Client: This target, an ABM domain-containing protein, has a distinctive lysine on one helix, between a second lysine and a leucine. I have an antibody Fv to try against it.

Target: MILEVAVLDVIAGRTPQFEINFNMAKKLISSIEGFADLQLQRCLEQPNRYILLVNWDTLESHTTGFRQSAVYQEWKKLLHEFYNPFPVVQHYELINEA

Starting Fv: VH: QVQLQQSGAELVKPGASVKLSCKASGYTFTGFFMYWVKQRPGQGLEWIGEIYPSDGNTNFNEKFKSKATLTVDKSSSTAYMQLSSLTSEDSAVYYCTRDLFFRYWGQGTLVTVSA VL: DIQMTQSPASLSVSVGETVTITCRASENISNLLAWYQQKQGKSPQLLVYAADHLADGVPSRFSGSGSGTQYSLKINSLQSEDFGSYYCQHDFLFTVTFGGGTKLEIK

The predicted pose of the binder on its target:
Amino acid sequence: MILEVAVLDVIAGRTPQFEINFNMAKKLISSIEGFADLQLQRCLEQPNRYILLVNWDTLESHTTGFRQSAVYQEWKKLLHEFYNPFPVVQHYELINEA
Amino acid sequence: QVQLQQSGAELVKPGASVKLSCKASGYTFTGFFMYWVKQRPGQGLEWIGEIYPSDGNTNFNEKFKSKATLTVDKSSSTAYMQLSSLTSEDSAVYYCTRDLFFRYWGQGTLVTVSA
Amino acid sequence: DIQMTQSPASLSVSVGETVTITCRASENISNLLAWYQQKQGKSPQLLVYAADHLADGVPSRFSGSGSGTQYSLKINSLQSEDFGSYYCQHDFLFTVTFGGGTKLEIK
């Protein structure tokens, strides 16, 4: 299980439409072999900032399976216009939990 | 392994309602859209609607918007479809299925509406 | 709404022949198209997803192709277990649309 983490900075004034488009976009990412679940959380201190958390079975499920799919092209069409700047995406493995 | 186990066949009278179930196992239930599909005898497939179990958000084929209600029980990993005001046109096999490309299908539930 | 026109509605063919089934979409569907096989009394089974990706466990005699508005399923060297019904399907953010189906019968 690998966690994808992206901090999303959404253009001021665009957050309502971003959230609408994200509800549609989750159909796309959830169709990918190796997708497990996701959360989109909004930052309380910075109202245009979100964190996207996605659990994948393997790193390759995200980097190859999703990122190289026709489905990813539709994901970009829905979401990429909202980002300023574009997010840095990183992957994490579980080391500990309570 | 992903499994979708649907409830048993239903024999119902016109005007009644019926609630069909689809119990999911082998994956994180809240992470995937669940879809419902209708097939009348000798006919093709029709999409009824979809639900995202995490937040309960739904989308429907306009044809079924007033006919079907989709819900989930996250604690039992079970999706439900209630069909209301049944007519003979509702006699069909109903499938639950998962993912954009309907990779996993339930076995189907036969609903017979007898006049 | 996106319309999916599947043809032919039925085919009568012999084992060993090659079959092509087509789906035409009323607008560009960006390769978000799947093909299903359904045998009498059974659930549909996924054959092809994303227009040309073969699902796990599906024999290599099946293949999908196409782009834009025109898509095809090809079955090379038809086997006796391939008889049944075939459906194309488009799924995108707002709608799910099936083609009308193709019944493949033994000649």

Consultant: Every structure here is computed rather than measured, and every binding outcome is a computational prediction from a model's assessment of the interface. Numbering runs sequentially along each chain. We compare each variant with the parent sequence, the best design so far.

Client: What about proline in place of heavy Asn57, in CDR-H2?

Consultant: It ranks worse. The model cannot place either this variant or the starting Fv reliably, so contacts offer no explanation.

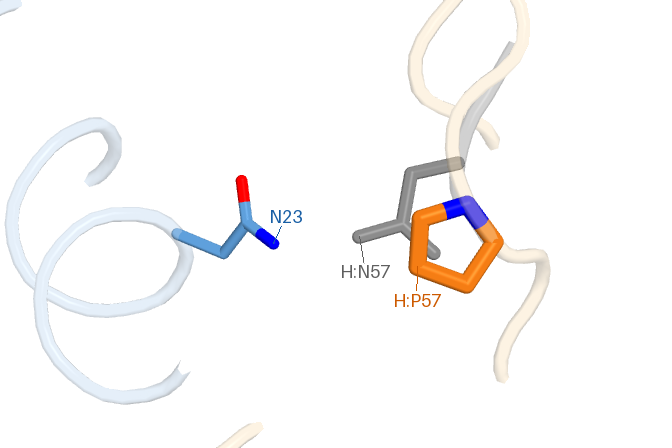
Proline in place of heavy Asn57 near target Asn23, with the old side chain gray, the new orange and the target blue. Only one of the repeated predictions is pictured each time, with dashes for its possible hydrogen bonds; some don't hold up in repeat predictions, and the text doesn't count them.

Client: Try tryptophan in place of heavy Thr28, threonine in place of heavy Phe33 and methionine in place of light Leu93.

Consultant: Binding is predicted to be weaker. The pose stays uncertain, and I cannot separate the three mutations.

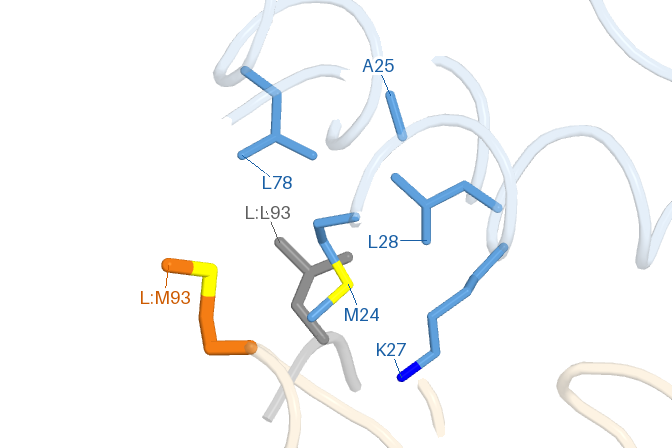
Methionine in place of light Leu93, with target Met24, Lys27, Leu28 and Leu78.

Client: And serine in place of heavy Gly31, lysine in place of heavy Arg103 and glutamine in place of light Ser30?

Consultant: By the model, that is less likely to bind. There is still no dependable interface to interpret.

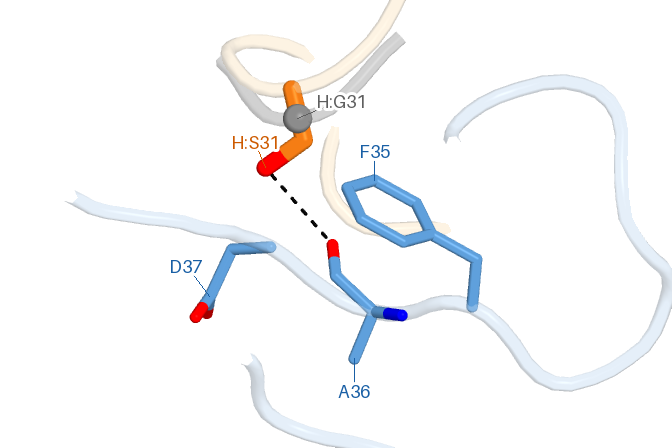
Serine in place of heavy Gly31, with target Phe35, Ala36 and Asp37.

Client: Isoleucine in place of heavy Phe101, with serine in place of light Leu93?

Consultant: The pair ranks worse. Both CDR3 loops give up hydrophobic bulk, but without a settled pose I cannot say whether that is why.

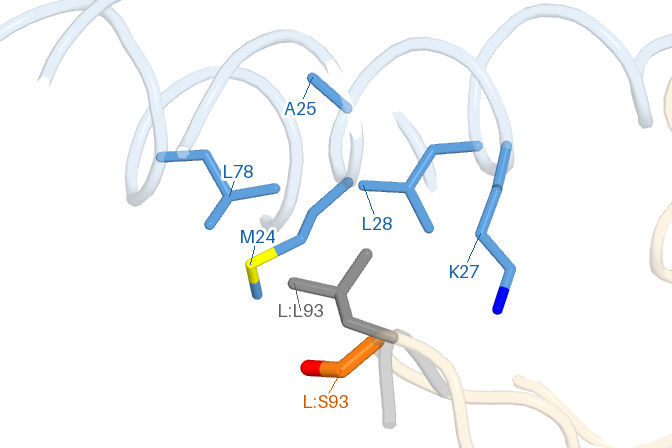
Serine in place of light Leu93, with target Met24, Lys27, Leu28 and Leu78.

Client: How about histidine in place of heavy Phe32 and tryptophan in place of light Phe92?

Consultant: That ranks far better and becomes the parent sequence. A defined pose appears. In CDR-H1, heavy His32 hydrogen-bonds to the target backbone at Ser30 and Phe35, which a phenylalanine ring cannot do. In CDR-L3, light Trp92 rests against target Glu74. Either mutation, or both, could be responsible.

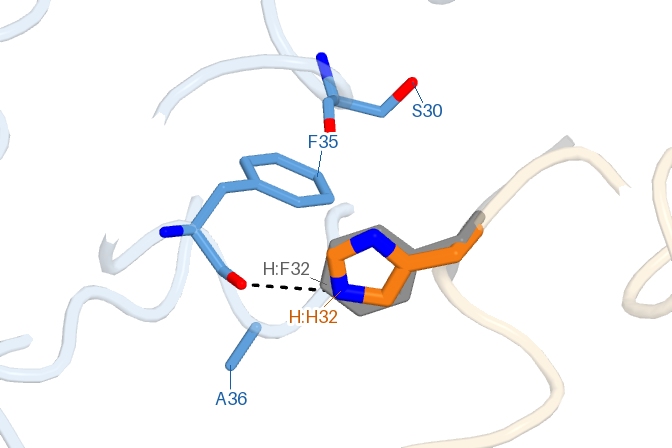
Histidine in place of heavy Phe32, with target Ser30, Phe35 and Ala36.

Client: Now arginine in place of heavy Asp55 and asparagine in place of light Leu32?

Consultant: This is predicted to bind far more weakly, and the pose becomes unreliable. Heavy Asp55 forms a salt bridge with target Lys26, which arginine would probably repel. Light Leu32 grazes target Leu28, Val71 and Glu74, so making it polar may also hurt.

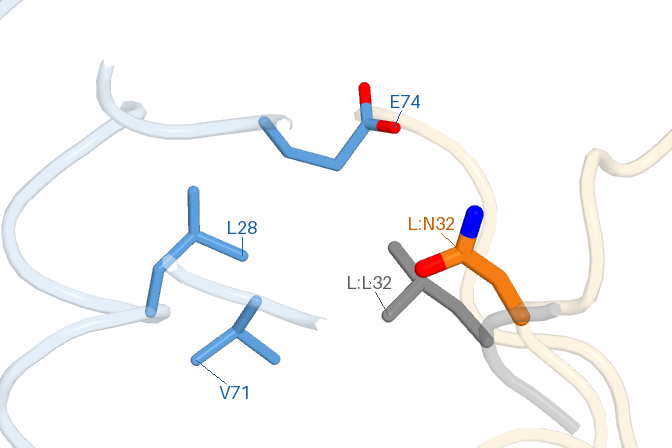
Asparagine in place of light Leu32, overlaid on the parent's pose, with target Leu28, Val71 and Glu74.

Client: What of leucine in place of heavy Asp99 and alanine in place of light Asp91?

Consultant: They rank far worse, leaving no trustworthy pose. In the parent, heavy Asp99 lies against target Ser31, and light Asp91 makes a salt bridge with target Lys27, the lysine you describe. Removing that charge partner is a plausible cause, though both acids go at once.

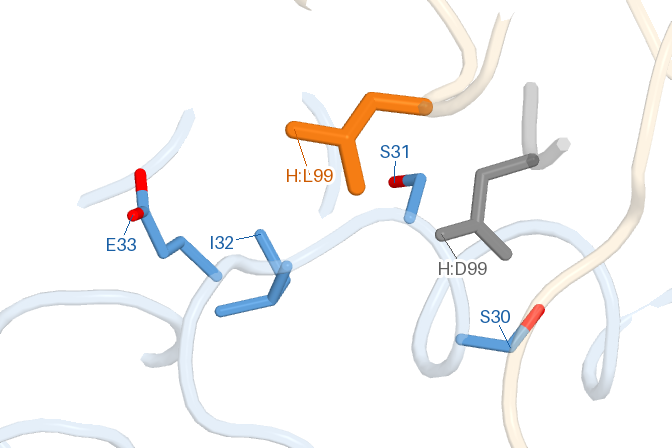
Leucine in place of heavy Asp99, with target Ser30, Ser31, Ile32 and Glu33.

Client: Asparagine in place of light Phe94, alone?

Consultant: The model predicts tighter binding, so we carry it forward. The phenylalanine sits against target Met24, whereas the asparagine only brushes target Lys27. Perhaps a smaller, polar residue lets CDR-L3 settle beside the lysine, but the contacts do not really explain the gain.

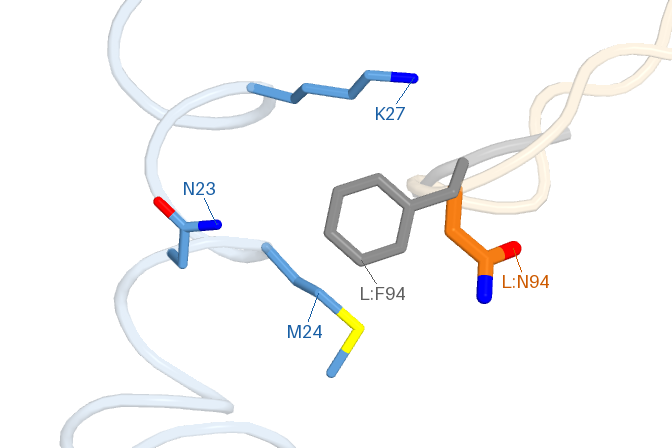
Asparagine in place of light Phe94, with target Asn23, Met24 and Lys27.

Client: Take glycine in place of heavy Asp99, serine in place of light Asp52 and lysine in place of light His53.

Consultant: That variant ranks worse. Glycine only skims target Ser30 and Ser31, giving up the aspartate's packing and possibly loosening CDR-H3. Light position 52 has no consistent contact either way. Light Lys53 presses closer to target Ala70, and heavy Tyr104 meets target Glu33, evidently without compensating.

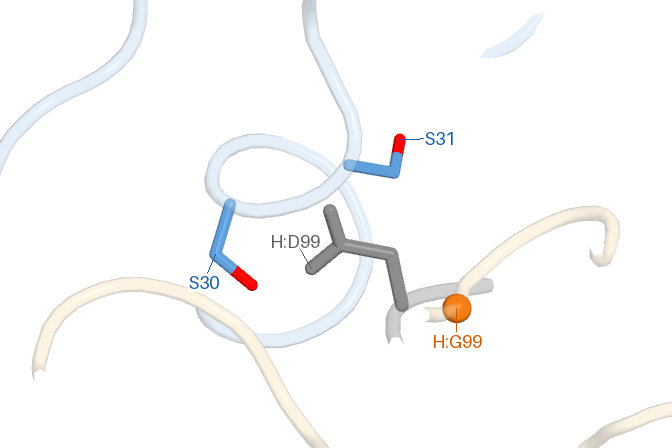
Glycine in place of heavy Asp99, with target Ser30 and Ser31.

Client: What does tyrosine in place of heavy Asp55 do?

Consultant: It makes binding less likely, by the model. The salt bridge to target Lys26 goes, and the tyrosine just reaches target Leu38 and Gln39. The pose shifts: heavy Arg98 pairs with target Glu33, but heavy Tyr52 leaves target Lys26 and heavy Leu100 trades target Ser31 for Met24. I infer that the aspartate helps hold the antibody in register.

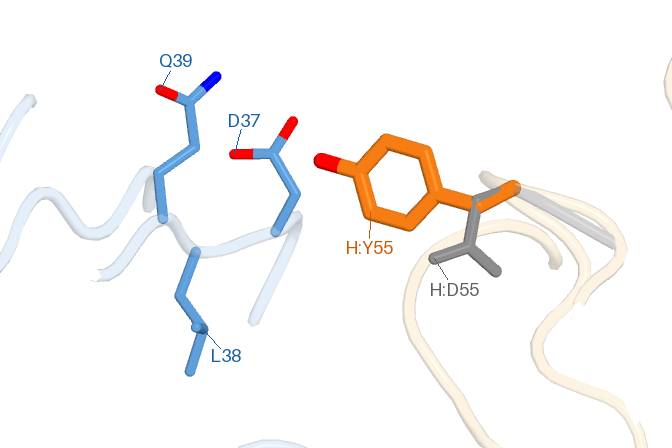
Tyrosine in place of heavy Asp55, with the parent overlaid on the variant's pose, near target Asp37, Leu38 and Gln39.

Client: Consider leucine in place of heavy Asn57, isoleucine in place of heavy Thr58 and serine in place of light Asn31.

Consultant: These rank better and give us a new parent sequence. Heavy Leu57 nestles against target Asn23, which the asparagine hardly reaches, and heavy Tyr35 gains a hydrogen bond to target Lys27. Heavy position 58 makes no lasting contact before or after, while light Ser31 keeps a faint touch on target Glu74 and loses one on Ala70. The leucine's packing may help, but no variant isolates it.

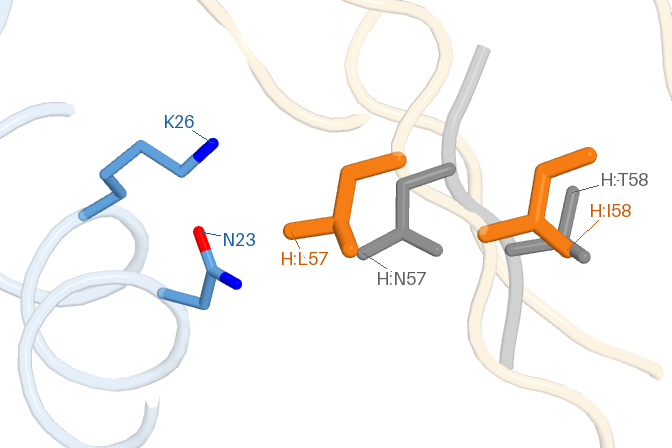
Leucine in place of heavy Asn57 and isoleucine in place of heavy Thr58, with target Asn23 and Lys26.

Client: Aspartate in place of heavy Glu50, tryptophan in place of heavy Leu100 and phenylalanine in place of heavy Tyr104?

Consultant: Predicted binding is much weaker. The shorter acid still pairs with target Lys27, but heavy Trp100 keeps only target Leu28, where leucine also covers Ser31. Heavy Phe104 loses a marginal contact with target Glu33. Heavy Tyr35 stops packing against target Lys27, and light Leu32 leaves target Leu28, so the large ring may be crowding its neighbors.

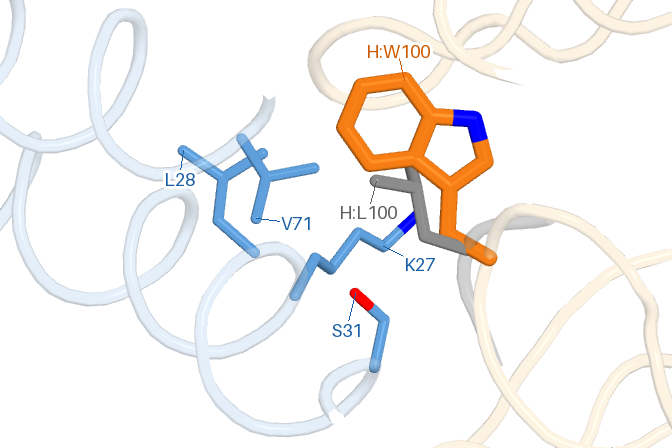
Tryptophan in place of heavy Leu100, with target Lys27, Leu28, Ser31 and Val71.

Client: And tryptophan in place of heavy Tyr52, glutamate in place of heavy Asp55 and arginine in place of light Ser30?

Consultant: The combination ranks far worse. Heavy Trp52 adds target Ser30 to the Lys26 contact, and heavy Glu55 keeps its salt bridge. Light Arg30 pairs with target Glu74 but approaches the like charge of target Lys77. Meanwhile heavy Tyr35 loses target Lys27 and light Leu32 loses target Leu28. Bigger side chains at the rim seem to disturb the center.

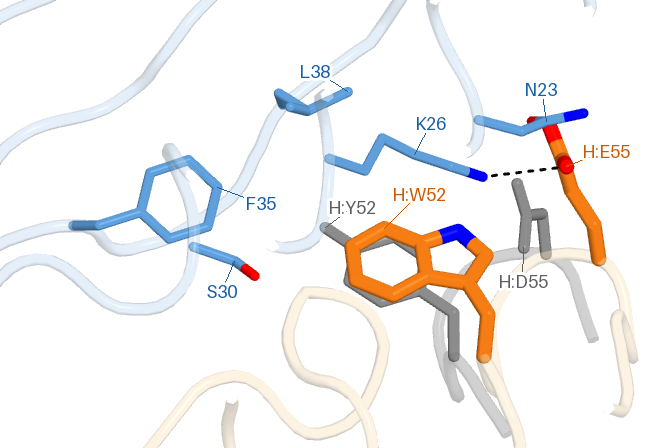
Tryptophan in place of heavy Tyr52 and glutamate in place of heavy Asp55, with target Lys26, Ser30 and Leu38.

Client: Glutamate in place of heavy Asp99, plus phenylalanine in place of heavy Leu100?

Consultant: The model finds this far less likely to bind and can no longer place it with confidence. Both parent residues fit against target Ser31, and the leucine also meets target Leu28. There may be no room to enlarge the two together.

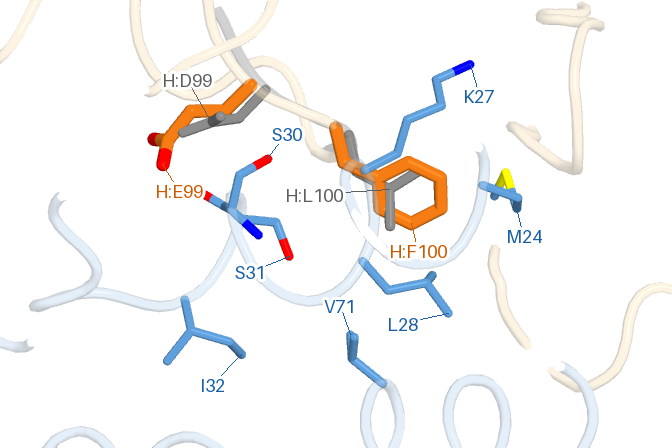
Glutamate in place of heavy Asp99 and phenylalanine in place of heavy Leu100, with target Lys27, Leu28 and Ser31.

Client: Suppose we put phenylalanine in place of heavy Tyr35 and tyrosine in place of heavy Leu100.

Consultant: It ranks much worse. Without the hydroxyl, heavy Phe35 touches target Lys27 but cannot hydrogen-bond to it. Heavy Tyr100 adds target Lys27 to its contacts, yet light Leu32 and Leu93 both lose target Leu28, and light Leu93 loses its packing against target Lys27. An aromatic at heavy position 100 may displace the light chain, though each one tried comes with other mutations.

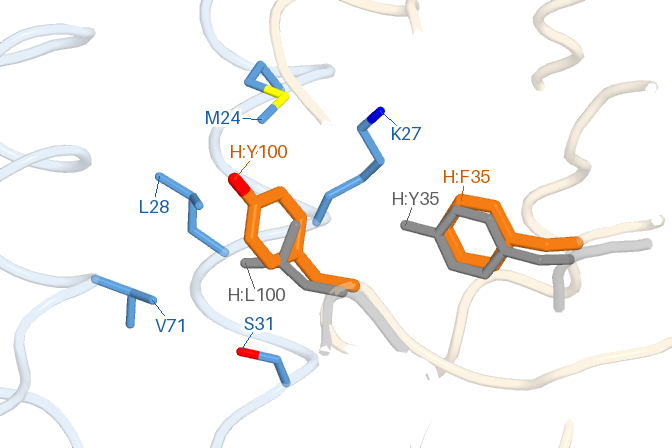
Phenylalanine in place of heavy Tyr35 and tyrosine in place of heavy Leu100, with target Lys27, Leu28 and Ser31.

Client: Lysine in place of light His53, by itself?

Consultant: It ranks about the same, so the parent sequence stays. A faint contact with target Ala70 disappears, suggesting this CDR-L2 position matters little. The heavy Tyr35 hydrogen bond and the heavy Leu100 contact with target Leu28 also lapse, so a single lost contact need not decide an outcome.

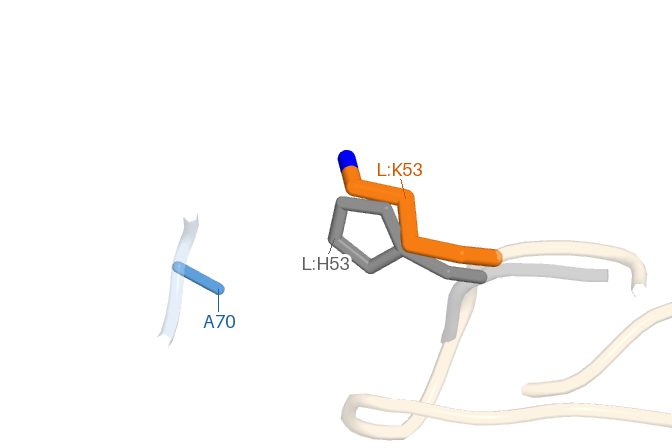
Lysine in place of light His53, with target Ala70.

Client: Which design is best overall?

Consultant: The one carrying heavy His32, Leu57 and Ile58 with light Ser31, Trp92 and Asn94. It ranks far better than the start, and its predicted interface is confident.

Final Fv: VH: QVQLQQSGAELVKPGASVKLSCKASGYTFTGHFMYWVKQRPGQGLEWIGEIYPSDGLINFNEKFKSKATLTVDKSSSTAYMQLSSLTSEDSAVYYCTRDLFFRYWGQGTLVTVSA VL: DIQMTQSPASLSVSVGETVTITCRASENISSLLAWYQQKQGKSPQLLVYAADHLADGVPSRFSGSGSGTQYSLKINSLQSEDFGSYYCQHDWLNTVTFGGGTKLEIK

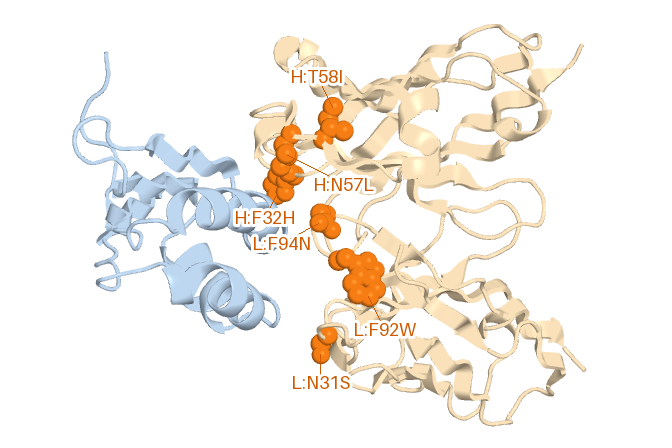
The final complex, with the target pale blue, the binder pale orange and the mutated side chains as orange spheres.

Client: So what does this target want from a binder?

Consultant: The predictions favor acids around its paired lysines. Target Lys27 takes salt bridges from heavy Glu50 and light Asp91, and hydrogen bonds from heavy Tyr35 and the backbone of light Leu93. Target Lys26 pairs with heavy Asp55, while heavy Phe33 and Tyr52 lie alongside it.

They also favor a hydrogen-bonding ring at heavy position 32, aspartate at heavy 99 and compact hydrophobic side chains nearby. Heavy Leu100, light Leu32 and light Leu93 surround target Leu28, heavy Leu57 covers target Asn23, and heavy Phe101 meets target Val71. At light position 94, asparagine is preferred to phenylalanine.

By the model, avoid removing the acids that face the lysines, putting aromatics at heavy position 100, or enlarging several rim residues at once, bearing in mind that most of this evidence comes from combined mutations.